Tuning a minibinder against a peptidase M41 domain

The target is a peptidase M41 domain-containing protein from Amycolatopsis: MAKYTDEEAATLALAAHEVGHAMVCREYGLKVLGVWIRSDAGQMDHADPDMTNQAQVDGALAVFFGGLEAGAMWAQRNVGMWRGEAMRWSKKCSESDLGHYAKLRRQGSLSQAKHQDMARRVIRGNWGRIDRLAKKLAADGQLSGRHFT

The starting binder has 93 residues: MDEALKKFDELYEEMLKKVKDPKARKKMKEIYEYYRNEILKFRADIEELMKKGGNEEEAKKEWEEFKKDSYTEFVEEMAEHFGFDAKEILKKQ

Backbone model:
């Protein structure tokens, strides 16, 4: 019943993680500049938020949870993990994101739990698209920002 | 505070009455405790924000949205793993 080899699963989960960041950017009006993966590393770049626009600032903070939430959803849908399991699993690949959030969280006007909830809603509401784009990212190694307008 | 969790706890107890398999009951408890803890953490975050002069109207709105989302996800997860009818349960809200 193994749908994917371990390497394929790792690549797809990483791709979903990066696409998750980008999808949160799309929701909150942060321009996605591009998404890349190679080997065991991924990256999503976006334009800086307008610091005078509190909604964009809080959206940018929610972006840090986009990878965590998308990775967890990937595990739920493809491995059959329940959410607690999936979150513990996805957190292992998200420690850098959470570290960056901690450094910047005081810019926001919302709680950490709310920032994560904002990301969760985006991932849940867009899963079909995230899944398809993650497969494309894994196959192509990159996605332009045009996929997130 | 206690009222928000009372309805959540009551729903869980009703669900548990319908399931006899010990392994299933154990997993149900794990899922229930996860969501209950997430609700408590969110409330603590909101209370801390309010001590720093946060907006009460926004905090109340955030709290209500988070409770609704958590309740919905809990019900959907229980349905997926144990066969409850999520649509029927969520209608009783």
């Amino acid at each position: 019943m193994a749908k994917y080899t371990d390497e394929e699963a790792a690549t797809l989960a990483l791709a979903a993680h990066e696409v998750g960041h980008a999808m949160v950017c799309r929701e909150y009006g942060l321009k996605v500049l591009g998404v890349w993966i190679r080997s065991d590393a991924g990256q999503m770049d976006h334009a800086d938020p307008d610091m005078t626009n509190q909604a964009q600032v809080d959206g940018a903070l929610a972006v840090f949870f986009g990878g965590l939430e998308a990775g967890a959803m990937w595990a739920q849908r493809n491995v059959g993990m329940w959410r607690g399991e999936a979150m513990r699993w996805s957190k292992k690949c998200s420690e850098s994101d959470l570290g960056h959030y901690a450094k910047l969280r005081r810019q926001g006007s919302l709680s950490q739990a709310k920032h994560q909830d904002m990301a969760r809603r985006v991932i849940r509401g867009n899963w079909g698209r995230i899944d398809r784009l993650a497969k494309k990212l894994a196959a192509d190694g990159q996605l332009s920002g045009r996929h997130f307008t | 505070m206690d009222e928000a969790l009372k309805k959540f706890d009551e729903l869980y107890e009703e669900m548990l009455k319908k399931v006899k398999d010990p392994k299933a009951r154990k997993k149900m408890k794990e899922i229930y405790e996860y969501y209950r803890n997430e609700i408590l953490k969110f409330r603590a975050d909101i209370e801390e924000l309010m001590k720093k002069g946060g907006n009460e109207e926004e905090a109340k709105k955030e709290w209500e949205e988070f409770k609704k989302d958590s309740y919905t996800e809990f019900v959907e997860e229980m349905a997926e793993h144990f066969g409850f009818d999520a649509k029927e349960i969520l209608k009783k809200q």

The target site runs from a loop bearing W82 to a helical face lined by K114, D117, R120, R121 and R124. The binder meets it with its second and third helices. Every structure and every rise or fall in binding here is computed, and none is checked by experiment. Each mutant is compared with the baseline, the best design so far. Swaps are always in the binder.

1. Binder K27 rests on target W82, E62 touches target K114, and E76 pairs with target R124. What do K27Y, E62D and E76D do together? Predicted affinity falls sharply. The model finds no reliable placement for this mutant, so no single swap can be blamed.

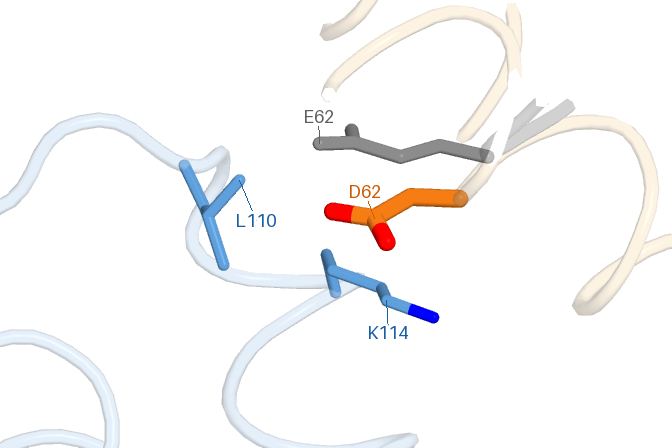
E62D near target L110 and K114, overlaid on the baseline pose, with the old side chain gray, the new one orange and target residues blue. In every panel, a dashed line is a polar contact in that particular model; the description keeps to bonds found in a majority of the models.

2. What about Y34L, E65Q and S70G? Binder Y34 lies against target W82, R83 and G84 and hydrogen-bonds to R83, while E65 and S70 graze target K114 and R120, respectively. The set is predicted to be very harmful, and the pose becomes uncertain. Losing the tyrosine ring may matter, as may a helix-loosening glycine.

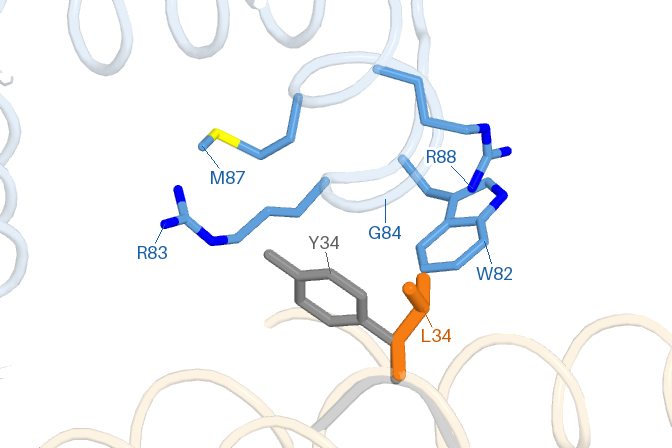
Y34L overlaid on the baseline pose, near target W82, R83, G84, M87 and R88.

3. Binder E77 touches target W82 and hydrogen-bonds to the backbone of target R83. How does the shorter acid of E77D fare? Computed binding goes up greatly, making this the baseline. Aspartate keeps both contacts, and binder S70 gains a hydrogen bond to target R120. The helix may settle more snugly.

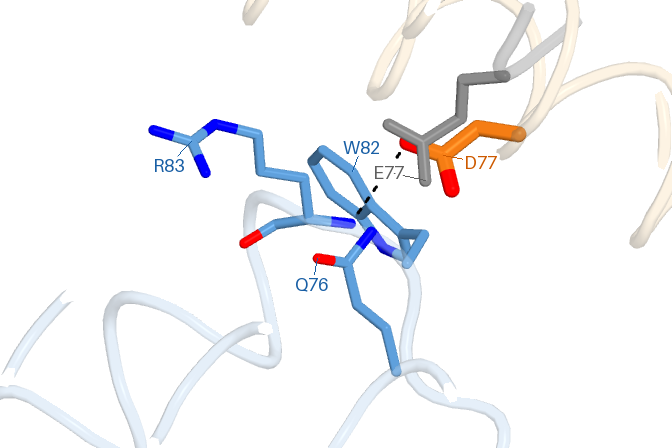
E77D with target Q76, W82 and R83.

4. Binder E30 leans on target W82, D45 meets target S111 and A113, and S70 bonds to target R120. What follows from E30D, D45E and S70D? They are predicted to be deleterious. E45 keeps the old contacts and D70 forms a salt bridge with target R120, but D30 hardly reaches target W82 and binder H81 leaves it. Poorer cover of the tryptophan may outweigh the new charge pair.

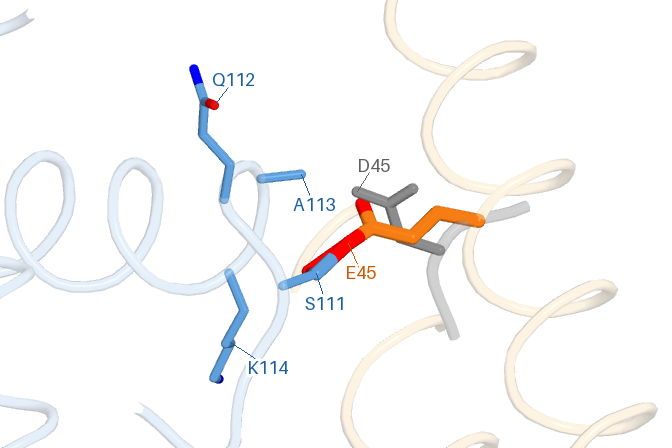
D45E with target S111, Q112, A113 and K114.

5. How do F66W and E76Q fare, where F66 lies against target D117 and E76 pairs with target R124? The mutant is less likely to bind, by the model. W66 still touches target D117, but uncharged Q76 has no lasting contact. Its lost salt bridge is a plausible cost, although binder D69 picks up target R124.

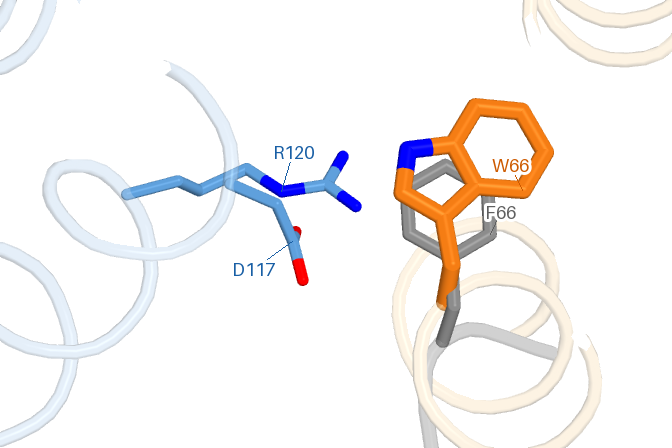
F66W with target D117 and R120.

6. In this baseline, binder E65 and E76 form salt bridges with target R121 and R124, respectively, and H81 touches target W82. What happens with E65A, E76R and H81Y? Computed binding goes down steeply. Y81 adds hydrogen bonds to target E85 and the backbone of target G80, but A65 and R76 lose contact. Removing two acids and adding a positive charge probably suits this arginine-rich face poorly.

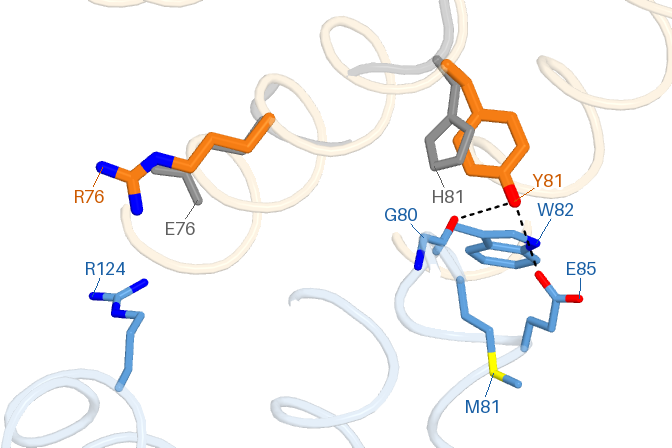
H81Y and E76R with target G80, M81, W82, E85 and R124.

7. Binder E62 forms a salt bridge with target K114, while E80 has no stable partner. What is the effect of E62D with E80R? The pair is predicted to be beneficial and joins the baseline. D62 keeps the bridge and R80 remains unpartnered, so the contacts leave the gain unexplained. Evidently E62D, also in the first mutant, is not always damaging.

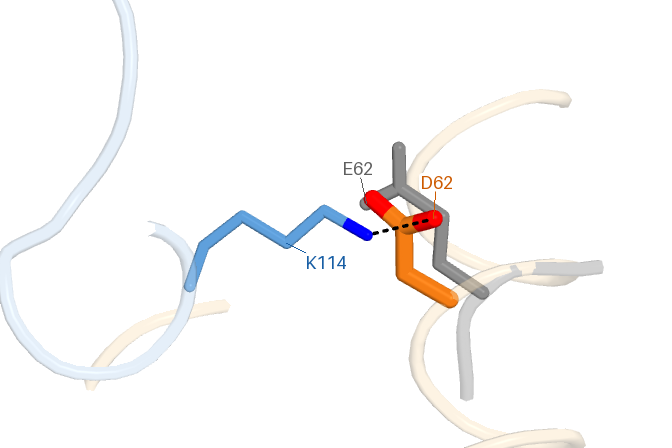
E62D with target K114.

8. Binder D62 pairs with target K114, and D77 meets target W82 and the R83 backbone. Where do D62F and D77E lead? Together they are predicted to be neutral, and the baseline stands. F62 trades its salt bridge for packing against target L110 and K114, and E77 adds a hydrogen bond to target Q76, while binder E65 and E73 each lose a bridge. Gains and losses may cancel, or the advantage of D77 may depend on its surroundings.

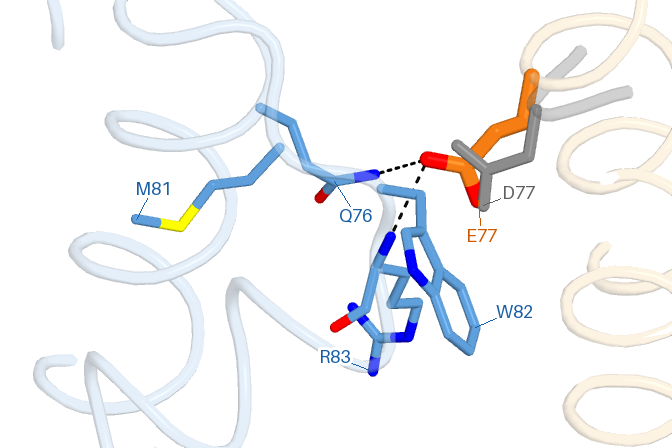
D77E with target Q76, M81, W82 and R83.

9. What about Y34R, E73I and D77F? Binder Y34 and D77 both touch the target's W82 loop, and E73 bridges target R83, R120 and R124. Predicted affinity falls a long way, and no dependable pose emerges. Replacing two acids with hydrophobic side chains while adding arginine likely mismatches this positive surface.

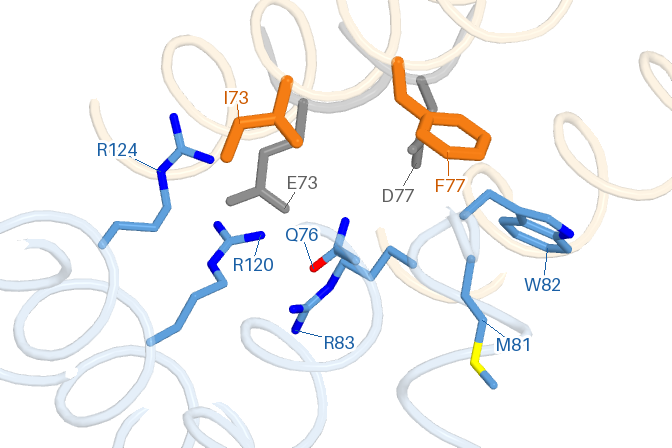
E73I and D77F overlaid on the baseline pose, near target Q76, M81, W82, R83, R120 and R124.

10. Binder F42 lies on target A113 and K114, F66 on target D117, and E73 among the target arginines. How do F42H, F66Y and E73V change things? They are predicted to be harmful. Both new rings keep the old contacts, but V73 only rests against target R124. The loss of its salt bridges is the likeliest cause.

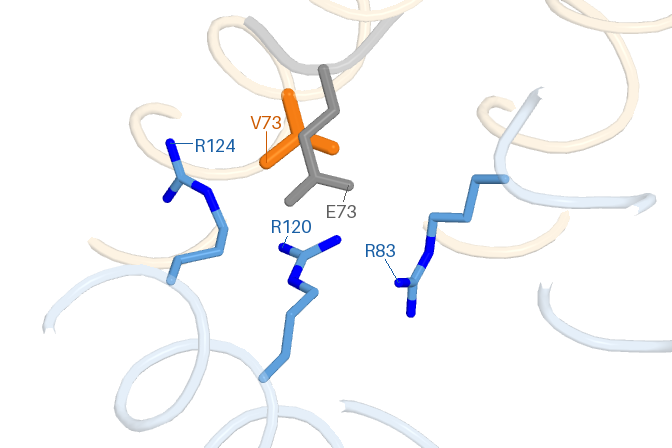
E73V with target R83, R120 and R124.

11. Binder I31 sits against target W82. What does its isomer do, in I31L? The mutant is far less likely to bind, by the model. Leucine still touches target W82, but binder Y34 no longer does, and binder E73 and E76 lose bridges to target R83 and R124, respectively. Isoleucine's branching may set the fit for the wider interface.

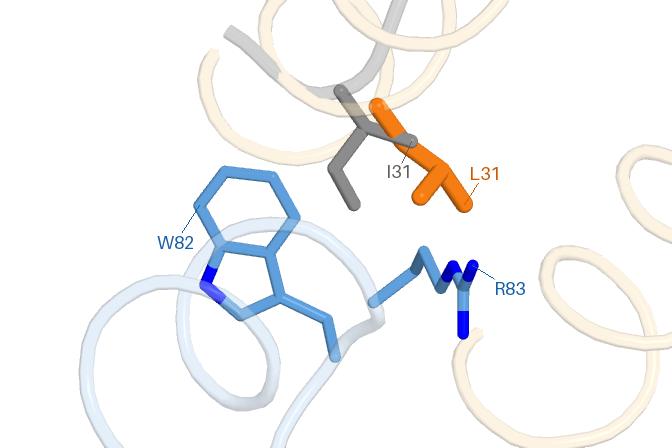
I31L with target W82 and R83.

12. Binder L49 brushes target S109, E65 pairs with target R121, and A79 has no persistent contact. What comes of L49E, E65N and A79G? Predicted affinity rises, and all three are kept. E49 grazes target S111, N65 touches target R121 without a salt bridge, and G79 stays out of contact. Binder D77 gains a hydrogen bond to target Q76, which may help, but no swap can be singled out.

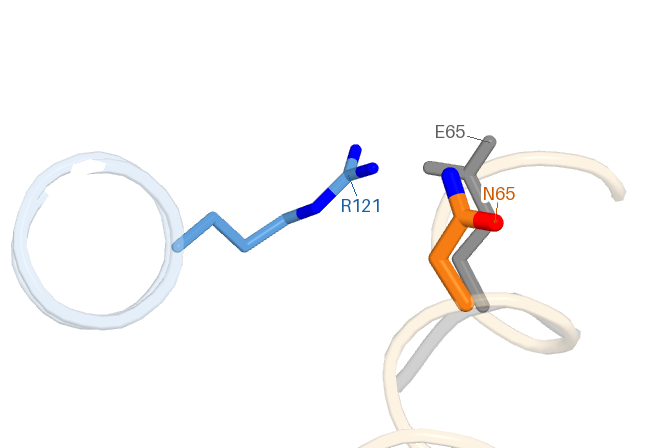
E65N with target R121.

13. Do H81Q and I89T matter? Binder H81 touches target W82 and bonds to the backbone of target G80, while I89 has no regular partner. The swaps are predicted to be harmless but bring no gain, so neither is kept. Q81 preserves both contacts, suggesting that an amide can stand in for histidine, though binder D69 loses its bridge to target R121.

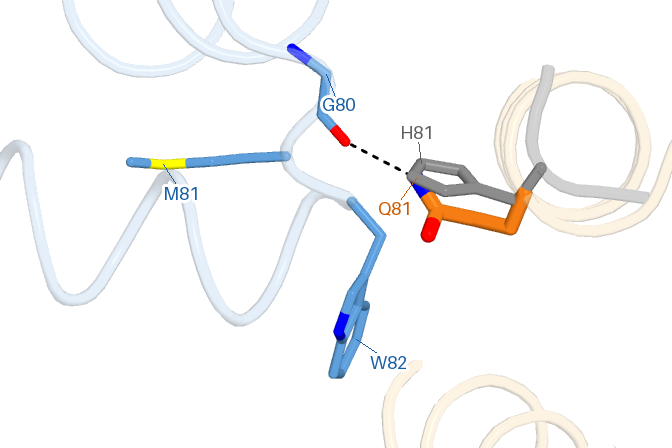
H81Q with target G80, M81 and W82.

14. Binder E49 skims target S111, D62 pairs with target K114, and R80 sits near the like-charged target R77. What if E49L, D62E and R80E restore the starting residues? Computed binding goes down. L49 packs against target L110 and S111, and E80 has no partner. E62 lacks the salt bridge and binder D77 loses target Q76, and these polar losses may outweigh the added packing.

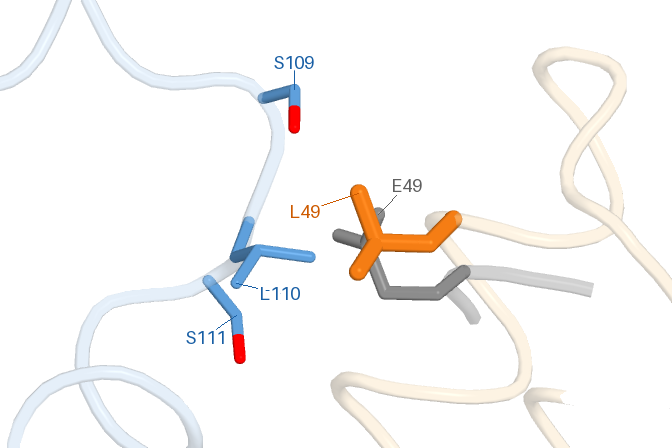
E49L with target S109, L110 and S111.

15. Binder F66 covers target D117, D69 pairs with target R121 close to D117, and E76 pairs with target R124. How do F66I, D69E and E76S fare? They are predicted to be strongly deleterious. E69 keeps its bridge, but I66 and S76 lose contact. New bridges from binder E38 to target R83 and R120 apparently cannot compensate.

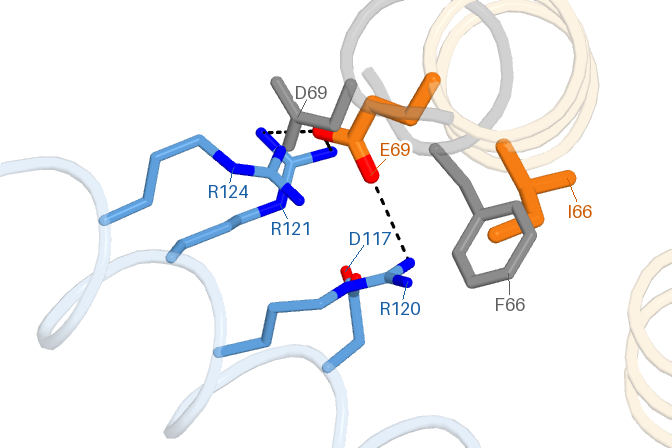
D69E and F66I with target D117, R120, R121 and R124.

16. Binder N65 and D69 meet target R121, while E73 bridges target R83, R120 and R124. What results from N65E, D69T and E73R? Predicted affinity falls heavily, and the model cannot place the binder with confidence. An arginine amid three target arginines is probably repelled, and T69 removes another acid.

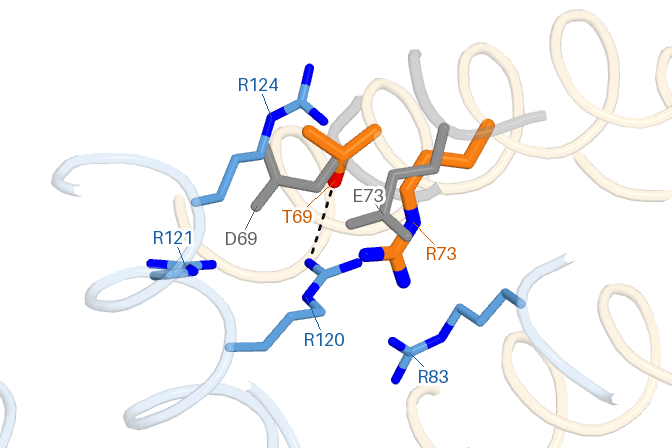
E73R and D69T overlaid on the baseline pose, near target R83, R120, R121 and R124.

The best design is mutant 12, carrying L49E, E62D, E65N, E77D, A79G and E80R. It has a confidently modelled interface and is predicted to bind far better than the start: MDEALKKFDELYEEMLKKVKDPKARKKMKEIYEYYRNEILKFRADIEEEMKKGGNEEEAKKDWENFKKDSYTEFVEDMGRHFGFDAKEILKKQ

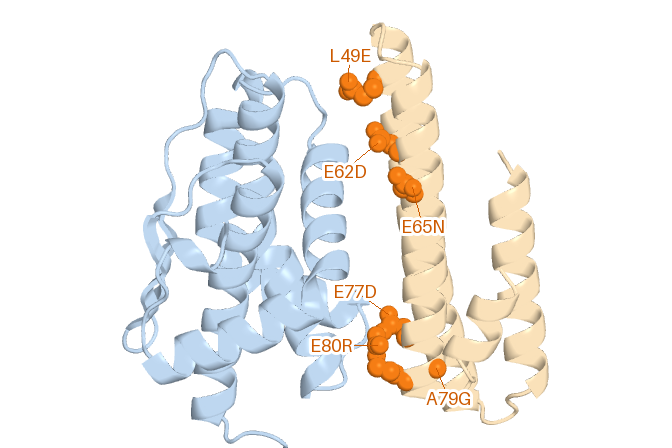
The final complex, with the target pale blue, the binder pale orange and side chains that differ from the start as orange spheres.

What does this target want? The predictions favor close cover of target W82 by binder K27, E30, I31, Y34, D77 and H81. Single swaps support isoleucine over leucine at binder position 31 and aspartate over glutamate at 77, although glutamate is tolerated alongside F62. Position 81 appears to accept glutamine.

They also favor acids facing the target's arginines, chiefly binder E73 and E76, with D69 alongside. Further along, binder F42 and F66 supply aromatic packing, D45 bonds to target S111, and D62 pairs with target K114. Binder position 65 can do without a charge.

The models argue against removing or reversing the charge at binder 73 or 76, giving up the ring at 34, or loosening the fit around target W82. These warnings rest largely on combined swaps, so the share of each position is uncertain.